Fitting a minibinder to a tail assembly chaperone

The starting design is a 71-residue helical minibinder that lays its first and third helices against the target, a tail assembly chaperone.

Target sequence: MRKTITIDEKECKFKSSAAIPRMYRLKFNRDIFVDMDNIAKQMKVQERLKEDLKKAAEEKGEEFDESQFESNLPIHSLEMFENIAYLMHKHGDPSQPDDILEWIDQFEMFDIYKIFPEIMKMWNLENKQMSKAKKKKGK

Starting design: GYDDKLDDLIEALDEFDKGGGKSQAAFDKFLDATDDVIDAIPEPQKDVYKALFLALRLKIEAIFKANQANQ

Backbone model:
Amino acid sequence: MRKTITIDEKECKFKSSAAIPRMYRLKFNRDIFVDMDNIAKQMKVQERLKEDLKKAAEEKGEEFDESQFESNLPIHSLEMFENIAYLMHKHGDPSQPDDILEWIDQFEMFDIYKIFPEIMKMWNLENKQMSKAKKKKGK
Amino acid sequence: GYDDKLDDLIEALDEFDKGGGKSQAAFDKFLDATDDVIDAIPEPQKDVYKALFLALRLKIEAIFKANQANQ
Repeated sequence: MRKTITIDEKECKFKSSAAIPRMYRLKFNRDIFVDMDNIAKQMKVQERLKEDLKKAAEEKGEEFDESQFESNLPIHSLEMFENIAYLMHKHGDPSQPDDILEWIDQFEMFDIYKIFPEIMKMWNLENKQMSKAKKKKGK
Repeated sequence: GYDDKLDDLIEALDEFDKGGGKSQAAFDKFLDATDDVIDAIPEPQKDVYKALFLALRLKIEAIFKANQANQ
């Protein structure tokens, strides 16, 4: 899937395909599906801990503030997003830098996160197509 | 569905950007659109995608708060 996204008045060509997971492994020496599984596990653990703390506060008649319970869960999520966005841009426009830090430096911080929902939309569409052709492998 | 909620979120982020990251109304709209996206996430990927959107919310909130401190 190809899409042109305008970032800071620049037309940026993005491409999502079945190659993204392999590009992620080759570029970052990480497995994207392992990273996703780890994030999912951490989310479940954090939600369980939040519920346990909420119940304990209620038993003491105390107020529980959910905003204080953010922990460090989002840190790896943001890094994974930046890596995926970079790969999609590099895939759609090979002239982009080979160094992701050089790629990030082209943008103001908000510019990278402004495109977040567009990147997620491209990724979700590819996952739907991939999951139909790709059964869960191994256990 | 999820795609429609993503389109709403794209629009909210564009409005937030056009307000220089300082508009309370645009930030509130962003928060509402993000909640709607999270509620619409397909079940197989819900935990992963929710973590990603919560991370986005924290980042945009930090930008908004920094801009308000400078007003």

The binder's first helix runs along the target from F110 to N124. Its third helix covers that stretch too, and reaches the target's helices around M43 and L78. Nothing here has been made or tested, so all structures and outcomes are computed.

How would you describe the impact of L to A at position 58? Negligible, by prediction. In the binder's third helix, L58 rests on the target's P74, while the shorter alanine has no steady partner. That contact seems dispensable, and the starting design remains the current lead.

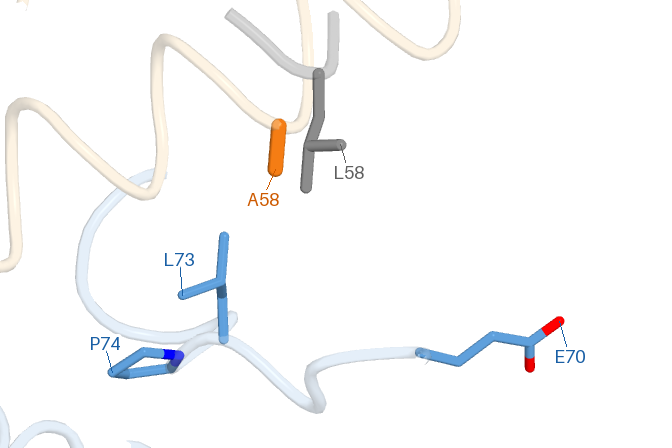
L to A at position 58 near target E70, L73 and P74, with the old side chain gray, the new one orange and target residues blue. Only one of the repeated predictions is pictured each time, with dashes for its possible hydrogen bonds; only those that persist from model to model count as bonds in the text.

After L to F at position 52, how well does this binder bind? Probably about as well as before. L52 sits against the target's S77, M80, F116 and M120. Phenylalanine keeps these and adds I39, so this greasy patch seems to accept a ring without rewarding it. The leucine stays.

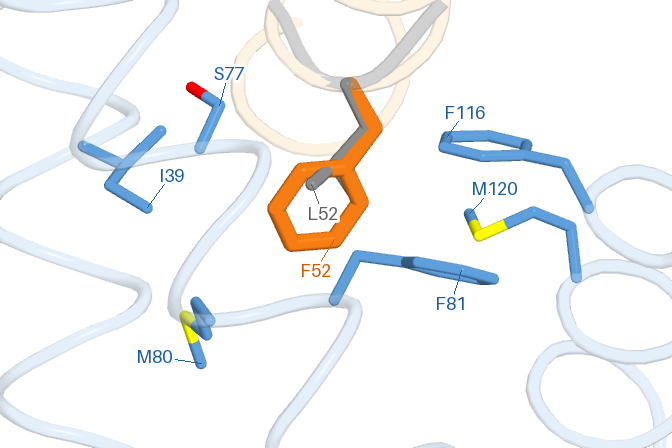
L to F at position 52, with target I39, S77, M80, F81, F116 and M120.

Does K to I at position 59 sacrifice binding strength? No, predicted strength is preserved. K59 lies against the target's M109 and Y113, and isoleucine trades M109 for L78. Exchanging one nonpolar contact for another brings no evident benefit, and the swap is dropped.

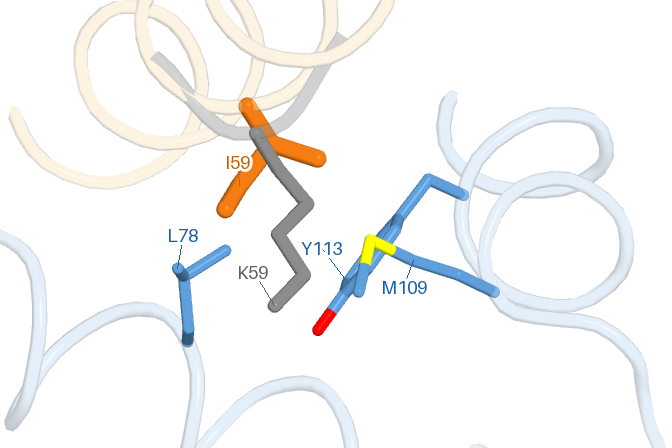
K to I at position 59, with target L78, M109 and Y113.

Does D to P at position 17, with A to L at position 55, strengthen the hold? No, modelled binding stays roughly where it was. In the first helix, proline keeps the target's F110 but loses the aspartate's salt bridge to K114. Leucine at 55 keeps L78 and exchanges P74 for L73 and I75. A loss and a gain could be cancelling, and neither swap is kept.

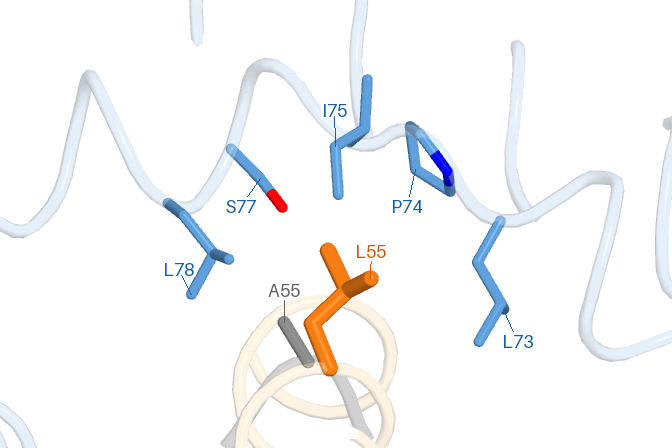
A to L at position 55, with target L73, P74, I75, S77 and L78.

What happens to recognition with D to W at position 47 and L to I at position 56? It looks essentially the same in the prediction. D47 touches the target's A40, M43 and K44, close to the like-charged E47. Tryptophan removes that charge and packs against all of them, while isoleucine at 56 keeps F116 but loses Y113. Any relief of repulsion yields no net benefit, and the current lead stands.

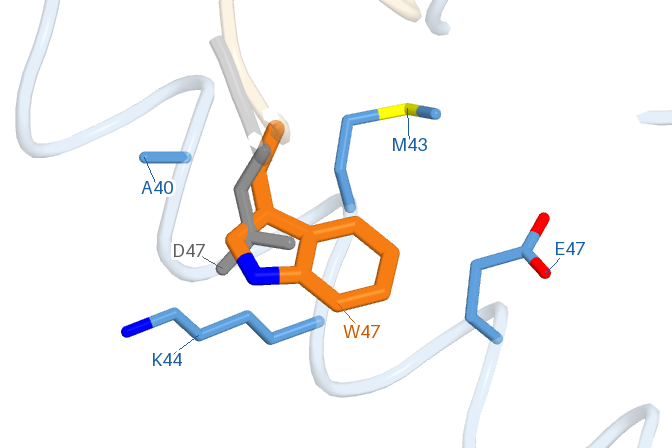
D to W at position 47, with target A40, M43, K44 and E47.

Is D to Y at position 17 a gain or a loss? Seemingly neither; the prediction is a wash. The salt bridge to the target's K114 gives way to packing on F110, D111 and K114, plus a hydrogen bond to the F110 backbone. The binder's F16 and I60 lose F110, perhaps offsetting the new contacts. D17 stays.

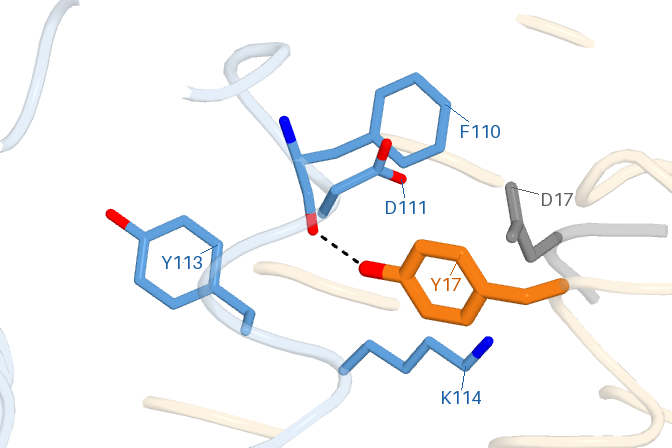
D to Y at position 17, with target F110, D111, Y113 and K114.

What impact does L to S at position 56 have? Most likely a negligible one in the model. Serine still touches the target's F116 but gives up Y113, which the binder's I60 picks up. That may compensate for the smaller side chain, but the swap is not adopted.

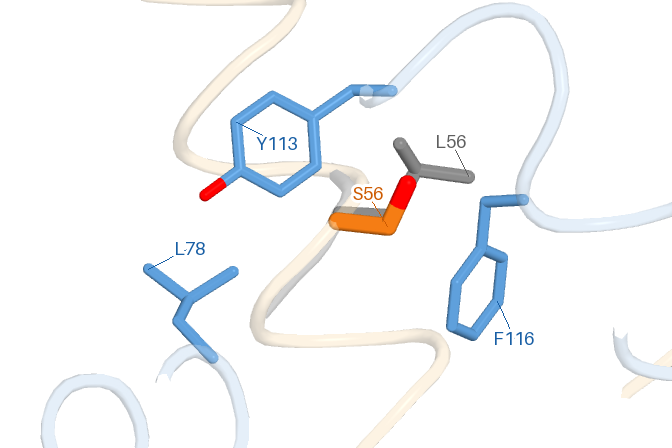
L to S at position 56, with target L78, Y113 and F116.

After F to Q at position 53 and K to E at position 59, how well does it bind? Better than before, the prediction says. F53 lies on the target's F116 and M120, whereas glutamine only grazes F116. Glutamate at 59 leaves M109, touches L78 and accepts a hydrogen bond from Y113, against which the binder's I60 and I63 now settle. This step alone cannot divide the credit, and both swaps enter the current lead.

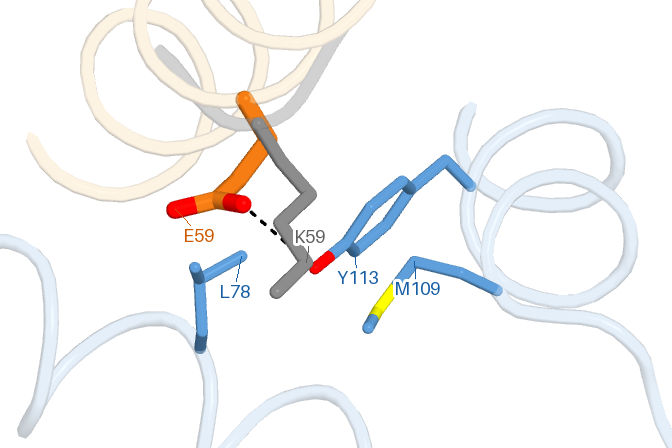
K to E at position 59, with target L78, M109 and Y113.

Does going back, E to K at position 59, sacrifice strength? Yes, predicted strength falls. Lysine returns to the target's M109, losing L78 and the hydrogen bond to Y113. With Q53 held constant, this isolates a benefit of glutamate, which stays. Isoleucine also reached L78 without helping, so the hydrogen bond or the negative charge is the likelier reason.

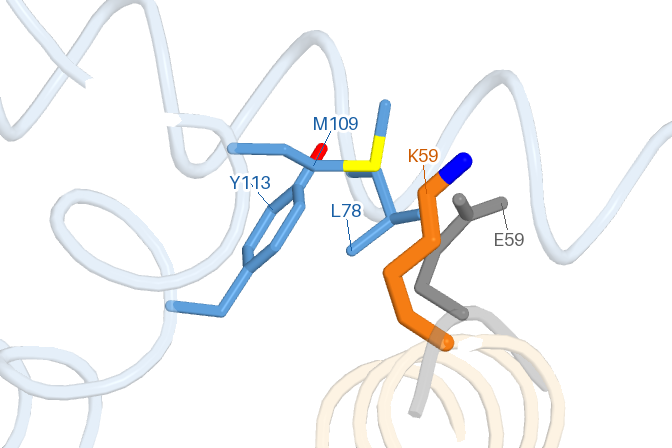
E to K at position 59, with target L78, M109 and Y113.

Does I to T at position 63 strengthen the hold? No, binding is expected to stay about level. I63 touches the target's Y113, and the smaller, more polar threonine finds no lasting contact. This edge of the interface seems to contribute little, and the current lead is unchanged.

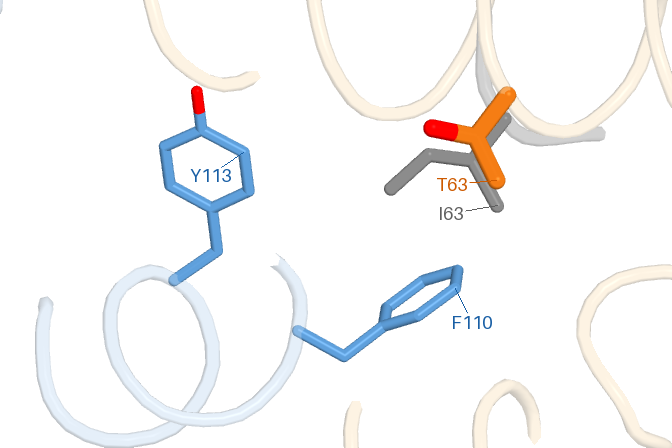
I to T at position 63, with target F110 and Y113.

How do Q to E at position 24 and D to Y at position 47 affect recognition? Predicted recognition suffers badly. Position 24, in the second helix, has no steady target contact either way. Tyrosine at 47 covers the target's A40, M43, K44 and E47, while the binder's Y49 loses its hydrogen bond to N127. Tryptophan made the same contacts at 47 without harm in an earlier pair, so bulk alone is a poor explanation. The contacts leave the size of this drop unexplained, and both swaps are discarded.

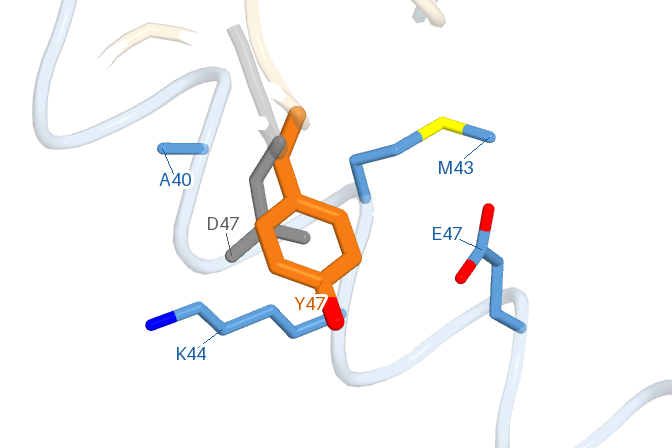
D to Y at position 47, with target A40, M43, K44 and E47.

Is D to Y at position 47, with Y to F at position 49, a gain or a loss? Seemingly a loss, as computed. Y47 packs as in the previous step. Without the hydroxyl, F49 cannot hydrogen-bond to the target's N127, and it shifts from N124 to F116 while keeping M120. Both Y47 variants lose that bond, which hints that it matters, though neither isolates it. The pair is set aside.

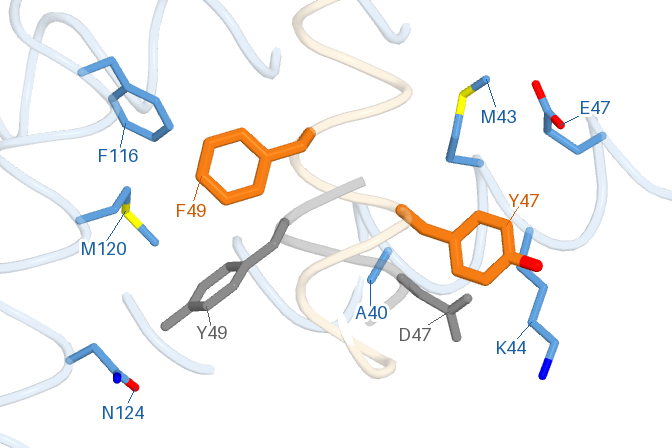
D to Y at position 47 and Y to F at position 49, with target A40, M43, K44, E47, F116, M120 and N124.

How would you describe the impact of G to L at position 21? Positive, by prediction. This loop glycine has no steady contact, but leucine reaches the target's F110, already bordered by the binder's L13, F16 and D17. Covering more of that hydrophobic ring plausibly explains the gain, even as I60 leaves Y113. L21 joins the current lead.

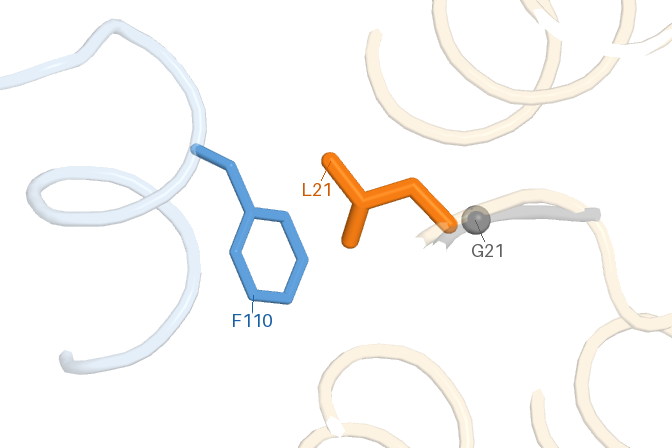
G to L at position 21, with target F110.

After D to F at position 7 and L to A at position 56, how well does it bind? Far less well, in the model. Phenylalanine in the first helix forfeits the salt bridge to the target's K121 and gains no partner. Alanine at 56 keeps F116 but loses Y113. Serine did likewise at no apparent cost, so suspicion falls on position 7, although that was in an earlier design. Neither swap is kept.

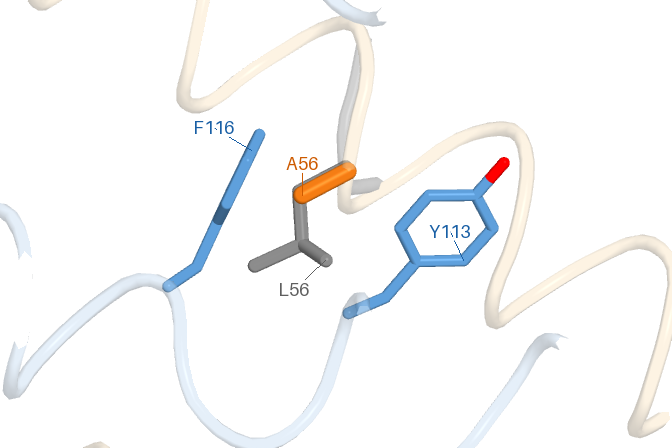
L to A at position 56, with target Y113 and F116.

Does L to F at position 52, with A to V at position 55, sacrifice strength? Yes, predicted binding weakens. F52 leaves the target's M80 for L78 and F81, V55 trades P74 for I75, and the binder's Y49 loses its hydrogen bond to N124 while gaining one to W123. F52 alone was tolerated earlier, as was L55 in another pair, so enlarging both neighbours may crowd the helix. The current lead holds.

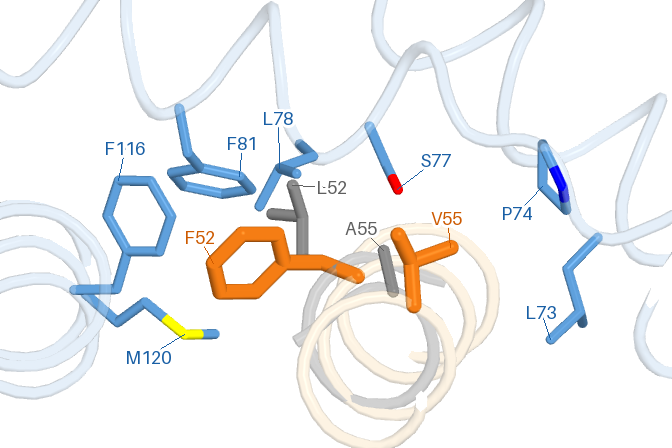
L to F at position 52 and A to V at position 55, with target L73, P74, S77, L78, F81, F116 and M120.

Does L to A at position 52, with A to F at position 55, strengthen the hold? No, modelled binding gets weaker. A52 touches the target's S77 and F81 but loses M80, F116 and M120, and the binder's Y49 parts from M120 and N124. F55 spreads across L73, P74, I75 and L78, apparently without making up for those losses. Both swaps are dropped.

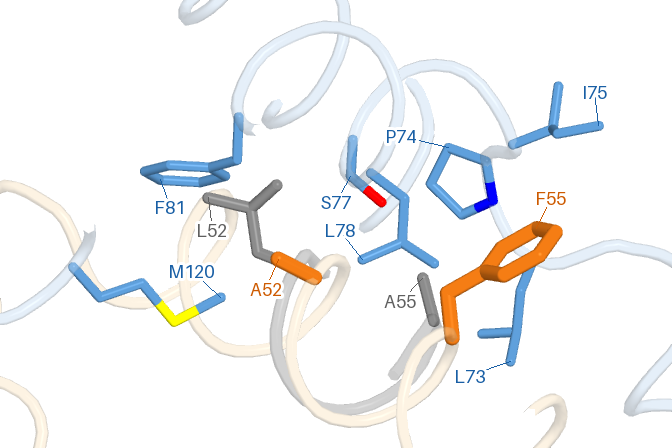
L to A at position 52 and A to F at position 55, with target L73, P74, I75, S77, L78, F81 and M120.

The best design overall carries G to L at position 21, F to Q at position 53 and K to E at position 59. It is predicted to bind far better than the start, with a confidently modelled interface.

Final design: GYDDKLDDLIEALDEFDKGGLKSQAAFDKFLDATDDVIDAIPEPQKDVYKALQLALRLEIEAIFKANQANQ

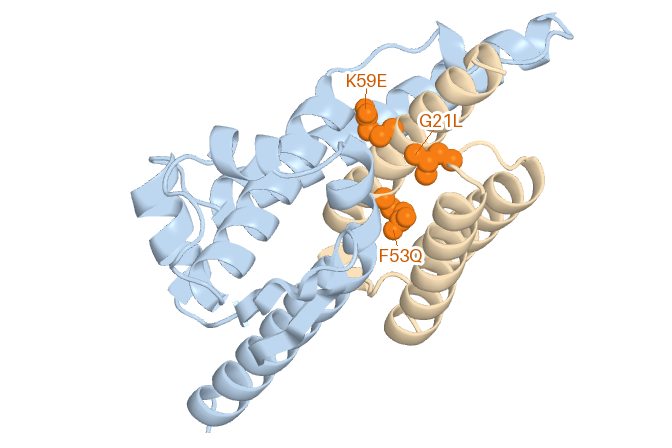
The final complex, with the target pale blue, the binder pale orange and side chains that differ from the start as orange spheres.

What, then, does this target want? The predictions favor hydrophobic cover from the binder's L6, L9, I10 and L13 around the target's P117, from L21 on F110, and from L52 against M80, F116 and M120. They also favor an acid at binder position 59, beside the target's Y113. Less directly, they support keeping D7 paired with the target's K121, and the hydroxyl of Y49 within reach of N124 and N127.

Binder positions 17, 58 and 63 look forgiving, and 53 needs no aromatic ring. The combinations to avoid, by prediction, are those that put tyrosine at 47, remove the acid at 7, or enlarge A55 while also resizing L52.